# A helical minibinder against an archaeal Brix domain protein

The starting design is a 72-residue minibinder that lays two helices against a probable Brix domain-containing ribosomal biogenesis protein from Candidatus Bathyarchaeota archaeon.

Target sequence: MILLTTSRRPTGRIRTFCRDLSNSIPDVVRVNRGKMSLDGVAEKAIEVEADHIIVVDRWHGGPGKINLFQLSTGLKPVPPIMLLSRIHLRRELKEGTRRVHSSVITVEPEDSPELERIAGHLSKFFGLPVLSLDEAAESYRASMHFSFDSSRHLQITFMILQQMVEIGPRLTLSRLIWEVPS

Starting binder: MSKVEKVFKLYVKLKKREIKRFIRKLKQYKNSEKTREFYYDVYKRIQSELRSDAVEFYKKRGAYEELKKFLS

Structure prediction before any mutation:
Amino acid sequence: MILLTTSRRPTGRIRTFCRDLSNSIPDVVRVNRGKMSLDGVAEKAIEVEADHIIVVDRWHGGPGKINLFQLSTGLKPVPPIMLLSRIHLRRELKEGTRRVHSSVITVEPEDSPELERIAGHLSKFFGLPVLSLDEAAESYRASMHFSFDSSRHLQITFMILQQMVEIGPRLTLSRLIWEVPS
Amino acid sequence: MSKVEKVFKLYVKLKKREIKRFIRKLKQYKNSEKTREFYYDVYKRIQSELRSDAVEFYKKRGAYEELKKFLS
């Protein structure tokens, strides 16, 4: 189970993005941040039986940044920090409000150590296996898909596999920060 | 019992519940060797992390009898 929340003063676009994420990633519970400290977020995670936490924050270089945490004796930061250059919401991709209950990670065929690195880390974080699109389509209905856009930026999309239709949200990453406090 | 000890016990309970969840996934996908290997590795990793966290927690507090019980 994953707790998804925001920084204390999220934009409206960040709130909608988190709703879309919670509908496209299985086992996510979205909660309002309100005035909670990070210690308060850790207590809320225990209450909702979540051992992984995602905090979506504002940042000056784009629509948001994503911070990952694992519950331990407190919140332990987990790499990478994902700095977003662009997002597309589900409503901007013409898809409905369908909730995904089961998914996997899929990766475009690409000889890229960066792509393999982030897909592997997020596979462990989300508890989702990494499969090719062909392998995934045999047994799964949806995927979190990793690829590069035409400008060579890393992109995360959410796909319905039988129809090969993107449902969103779509994340375009400008930068990954791998060094987090231990 | 202190607040820190209460939080740690809830953390242990949560992790044991997660282990059971991934064991169920392992049984659910038994016909997919790649997926089955993934869920087995996740479950074993969570067990190892829980053991390491508990050892660290009890040693830091000098609670060696509690550690002994946890490991038994």

Helix 1 runs past target I46, E49, D51 and L71 to T73. Helix 2 sets binder F38 against the target loop from G127 to P129. None of these binders has been made or assayed, so all structures and binding effects are predictions. Each variant is compared with the baseline, meaning the best design so far.

## Binder position 35 and the flanking contacts

L10W with T35F is expected to reduce affinity sharply. Binder L10 rests on target I46, while T35 only grazes target P129, L131 and Y140. The aromatic rings may crowd these sites, but the variant has no reliable pose to confirm that.

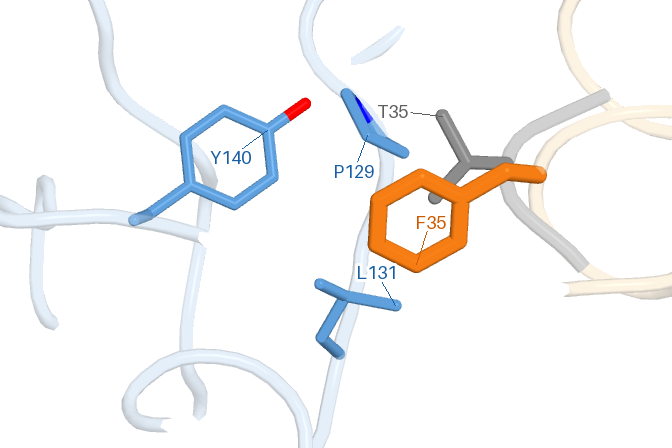
T35F beside target P129, L131 and Y140, with the old side chain gray, the new one orange and target residues blue. Each close-up shows one of several predicted models, with close polar atoms joined by dashes; the text follows the consensus of the predictions, so the two can differ.

Y11F with T35I is also predicted to reduce affinity greatly. Binder Y11, which lies against target L71 and S72, loses its hydroxyl, as does position 35. Both replacements look conservative, yet the binder can no longer be placed with confidence.

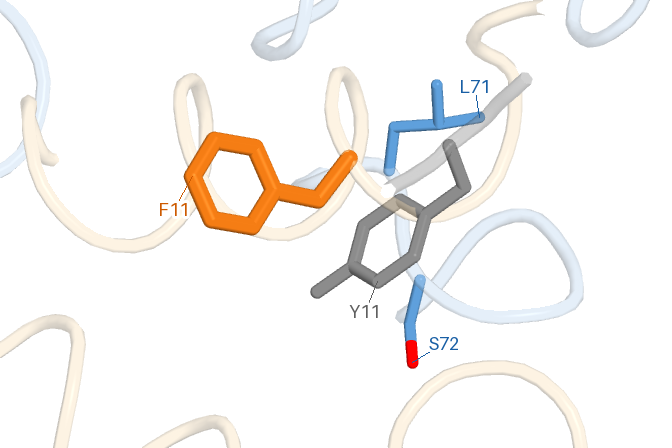
Y11F overlaid on the baseline pose, near target L71 and S72.

A steep drop in affinity is expected from L14K with F22N. Binder L14 touches target E49 and D51, and F22 covers target G127. Lysine might seem suited to those acids, but no dependable pose emerges, perhaps because two nonpolar contacts go at once.

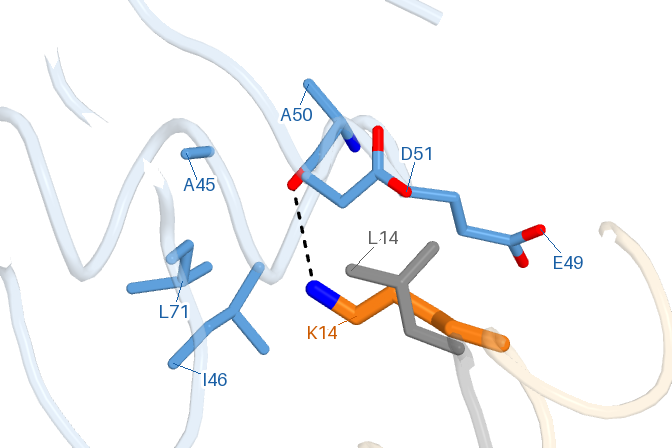
L14K among target I46, E49, D51 and L71.

Combining T35M with F57S is expected to reduce affinity substantially. Both original residues make only marginal contact, binder F57 with target T73, and the variant's placement is uncertain. The contacts do not explain so large a loss.

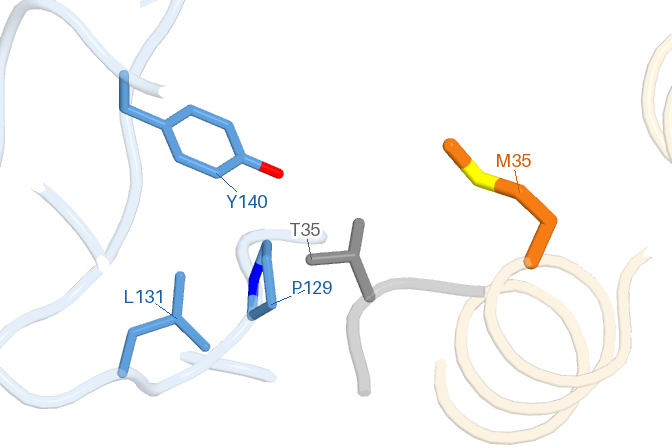
T35M superimposed on the baseline pose, by target P129, L131 and Y140.

For T35G with Y39L, predicted affinity falls far below the baseline. The ring of binder Y39 had leaned on target P129, and glycine tends to loosen a helix. Either replacement could account for the lack of a settled pose.

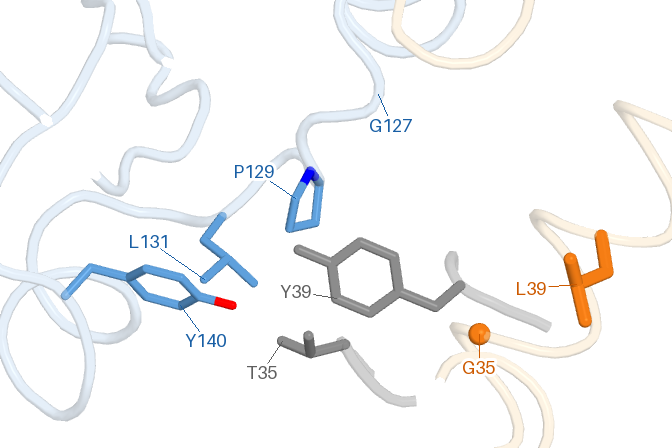
T35G and Y39L on the baseline pose, with target G127, P129, L131 and Y140.

T35W with the same Y39L is likewise expected to reduce affinity heavily, leaving no trustworthy pose. That the smallest and largest side chains fare alike casts suspicion on the shared loss of tyrosine, although position 35 may simply tolerate neither extreme.

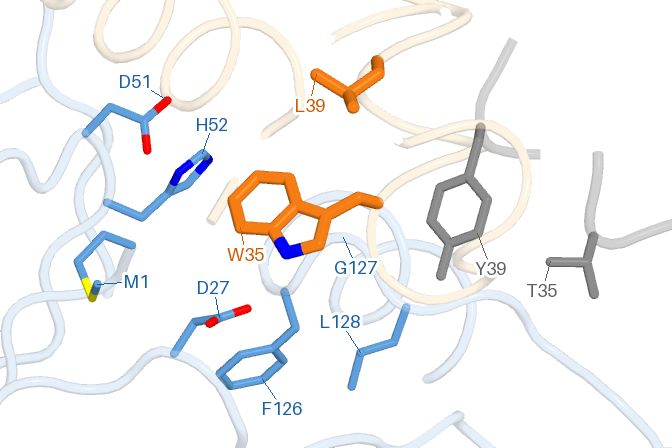
T35W and Y39L with target residues including D51, F126, G127 and L128.

I19E with T35L is expected to enhance affinity, and both enter the baseline. Binder L35 now sits against target P129, whose nonpolar ring plausibly suits leucine, while position 19 has no lasting contact before or after. The pose shifts: binder V7 and L10 reach target T73 and L14 reaches target L71, while F8 leaves T73, Y11 leaves L71 and K3 loses its salt bridge to target E43. Hydrophobicity alone is an incomplete explanation, given the isoleucine and methionine variants, and I19E may share the credit.

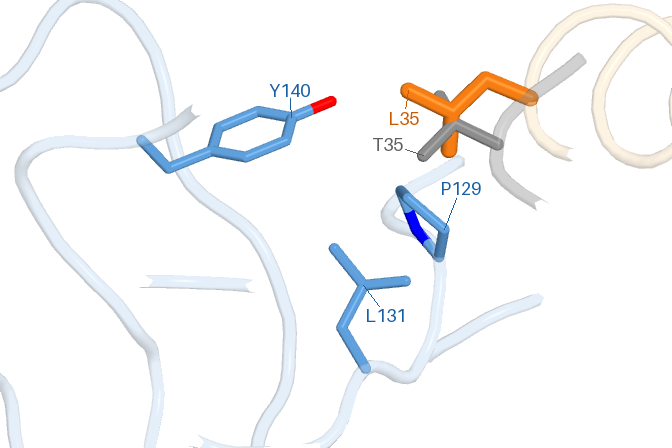
T35L next to target P129, L131 and Y140.

From this baseline, L35W with D53Y is predicted to reduce affinity severely, and the bound position becomes unclear. Tryptophan may be too bulky beside target P129. Tyrosine also removes the charge of binder D53, which had paired with target K76 while hydrogen bonding to target S72.

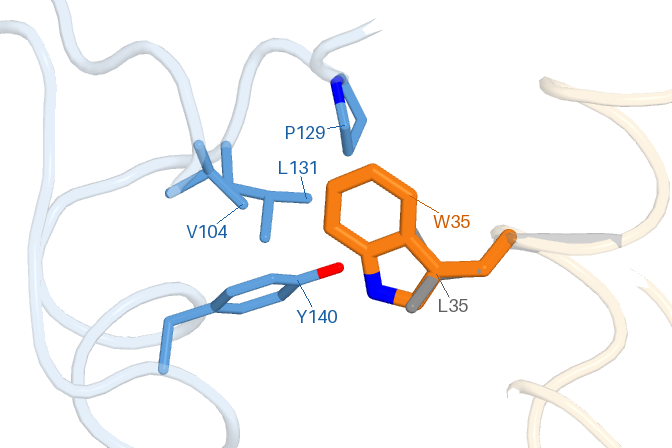
L35W overlaid on the baseline pose, amid target V104, P129, L131 and Y140.

## Helix 1 and the turn into helix 2

L14H with Y39Q is expected to reduce affinity greatly. Binder L14 now lies against target L71 and S72, and Y39 hydrogen bonds to the backbone of target G127. The polar substitutes probably cannot reproduce that fit, though no firm pose is available to check.

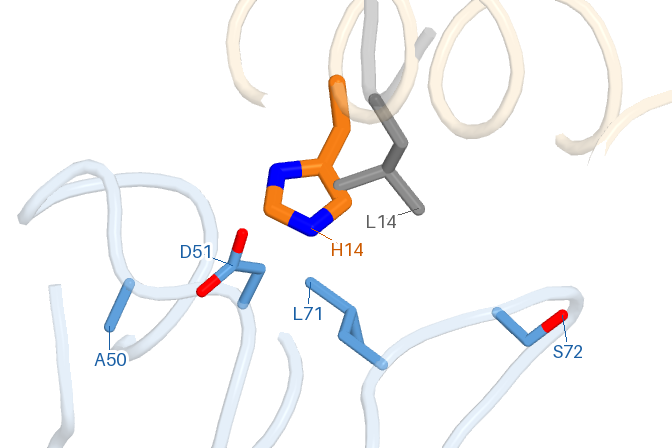
L14H on the baseline pose, beside target A50, D51, L71 and S72.

Much weaker binding is predicted for L14F with E18Y. Removing binder E18 should ease repulsion from target D51, yet the binder finds no convincing position. The two added rings may cost more than the charge relief returns.

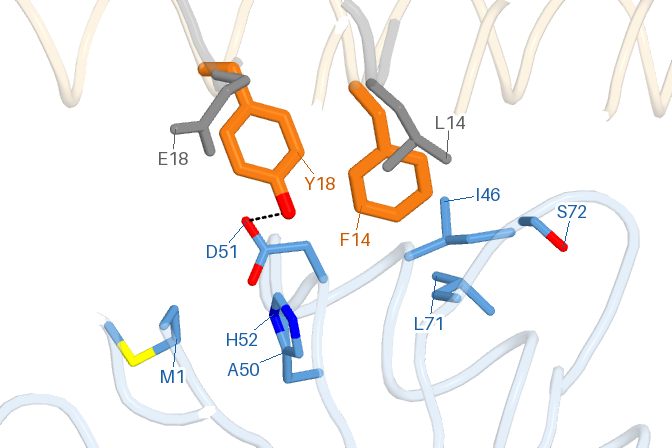
L14F and E18Y near target I46, D51, H52, L71 and S72.

I23K with E33P is expected to enhance affinity, and both are carried forward. Neither position touches the target consistently, before or after, so contacts do not explain the gain. Proline may suit the start of helix 2, or lysine may suit a solvent-facing site better than isoleucine.

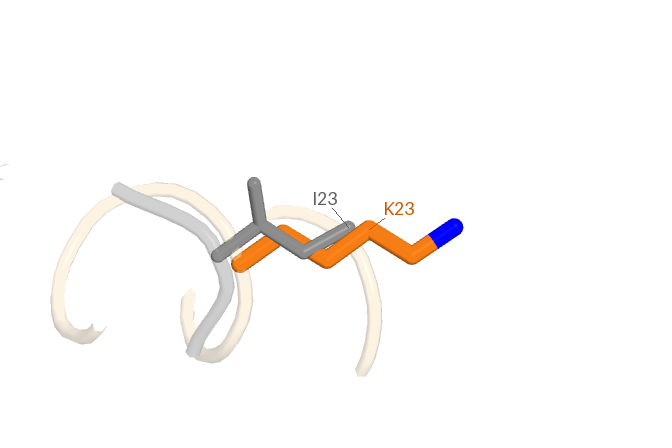
I23K, with no target residue near enough to draw.

Pairing L14Y with R21S is predicted to reduce affinity sharply. It enlarges the side chain facing target L71 and S72 and removes the salt bridge from binder R21 to target D51. With no reliable pose, either could be responsible.

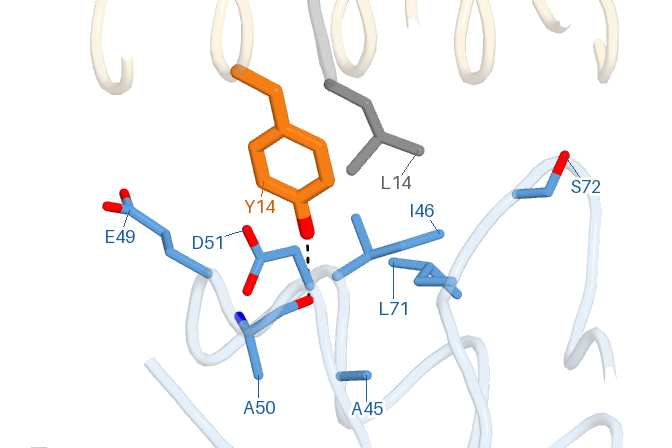
L14Y among target I46, E49, D51, L71 and S72.

L14Y with R45A also brings a large expected loss of affinity. Binder Y14 meets target I46 and E49 and hydrogen bonds to the I46 backbone, while alanine gives up arginine's packing and backbone hydrogen bond at target K124. The binder shifts, gaining contacts through V7 and Y11 but losing the hydrogen bonds from Y29 to target Y140 and from Y39 to target G127. The new contacts apparently do not compensate.

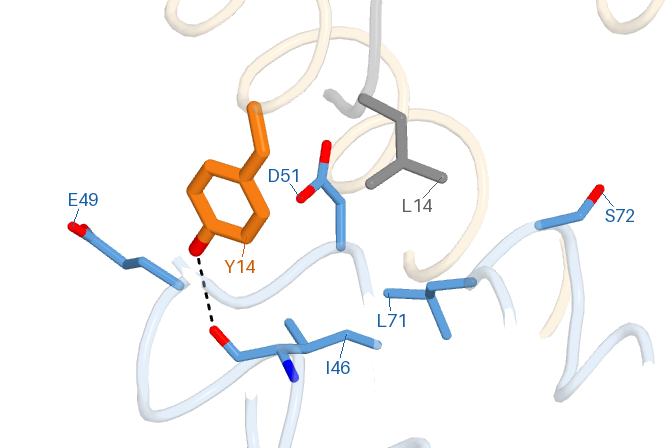
L14Y with target I46, E49, D51, L71 and S72.

## Helix 2 along the target's strand and loops

F38H with binder E49Y is expected to reduce affinity considerably. Binder H38 keeps target L128 and P129 but loses G127. Binder Y49 lies against target Q70 and K76 without glutamate's hydrogen bond to Q70. These losses seem to outweigh new contacts between binder D53 and target T73.

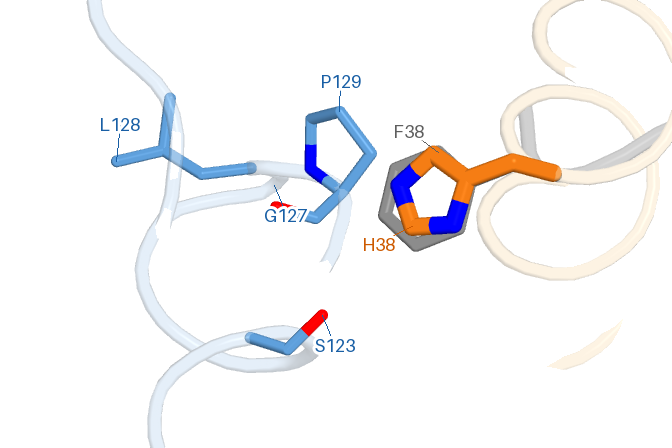
F38H beside target S123, G127, L128 and P129.

Predicted affinity drops steeply with Y39R and R45H. Neither new residue holds a contact, so the hydrogen bonds to the target backbone at G127 and K124 disappear, along with the one from binder Y29 to target Y140. A new salt bridge from binder E49 to target K76 appears insufficient to offset them.

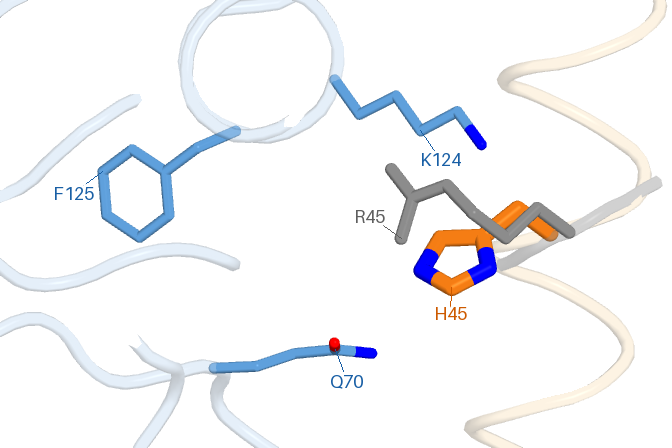
R45H near target Q70, K124 and F125.

D53Q with F57M is expected to enhance affinity, and the pair joins the baseline. Binder Q53 keeps the hydrogen bond to target S72 but gives up K76, and M57 lacks phenylalanine's contact with target T73. The pose shifts again: binder K3 pairs with target D39, and K6 pairs with target E43 while resting on I46. Meanwhile binder V7 and L10 leave target T73, and L14 leaves target L71. The benefit may come from reseating helix 1 against the acidic target helix.

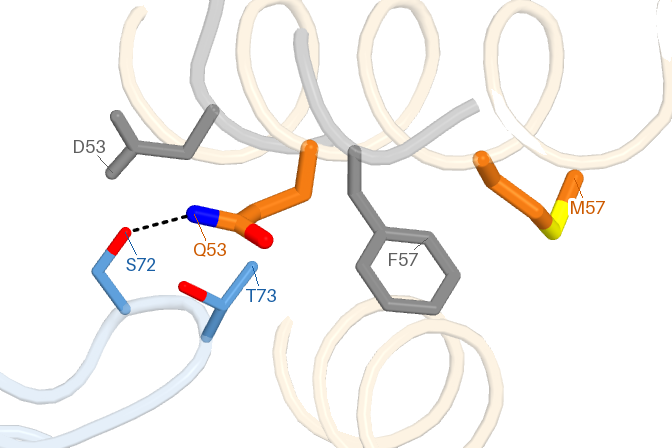
D53Q and F57M by target S72 and T73, with the old binder laid onto the new pose.

## The middle of each helix

L10D with R45M is predicted to reduce affinity greatly, and no clear pose remains. Binder L10 now touches target E49, so aspartate would probably be repelled there. Methionine also replaces the arginine lying against target K124.

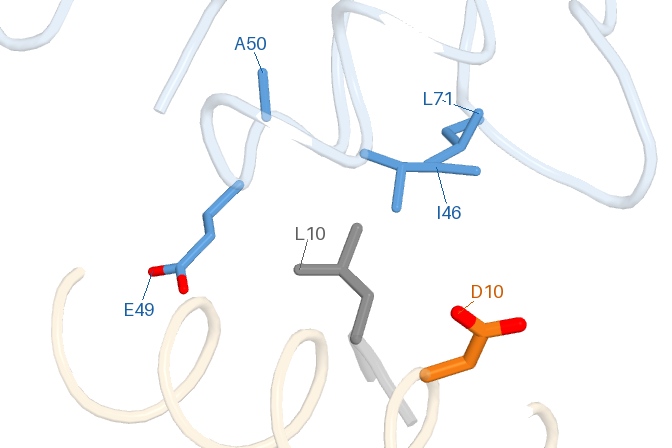
L10D overlaid on the baseline pose, near target I46, E49, A50 and L71.

A large reduction in affinity is expected for Y11H with R45Y. Binder Y11 contacts target D51 and hydrogen bonds to the L71 backbone, whereas the shorter histidine only brushes L71. Binder Y45 makes no stable contact, and K6 loses target E43 and I46. Both helices appear to lose support.

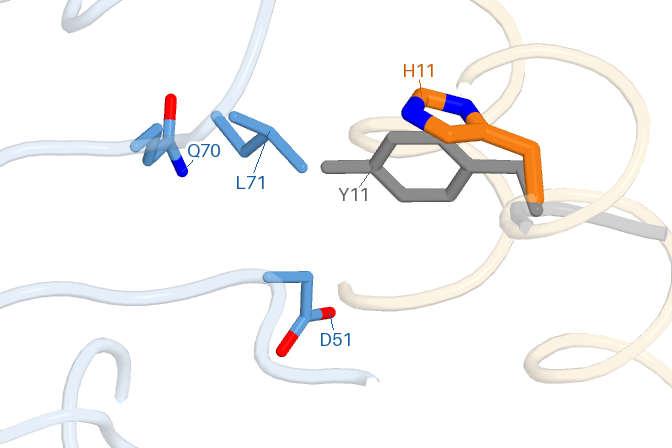
Y11H beside target D51, Q70 and L71.

## The whole interface

The best design carries I19E, I23K, E33P, T35L, D53Q and F57M, which together are expected to enhance affinity greatly over the start. Its interface is modelled with confidence.

Final binder: MSKVEKVFKLYVKLKKREEKRFKRKLKQYKNSPKLREFYYDVYKRIQSELRSQAVEMYKKRGAYEELKKFLS

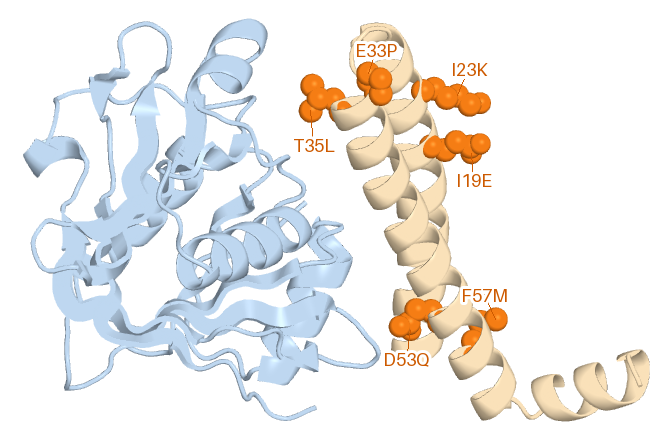
The final complex, with the target pale blue, the binder pale orange and side chains that differ from the start as orange spheres.

On helix 1, the predictions favor positive side chains facing the target's acids: binder K3 at target D39, K6 at E43, and K13 and R17 at E49. Between them, they favor aliphatic V7, L10 and L14, plus a tyrosine at 11 that reaches the target backbone.

On helix 2, they favor nonpolar L35 and F38 over target P129. Polar contacts surround this patch: binder K34 at target E135, Y39 and the loop's Y29 at Y140, and R45 at K124. Farther along, binder E49 and Q53 hydrogen bond to target Q70 and S72.

The predictions disfavor aromatic or basic residues at binder position 14, tryptophan or aspartate at 10, aromatics at 35, and replacing Y11, F38, Y39 or R45. Every variant changes two positions, so these preferences are inferences, best supported where the same pattern recurs with different partners.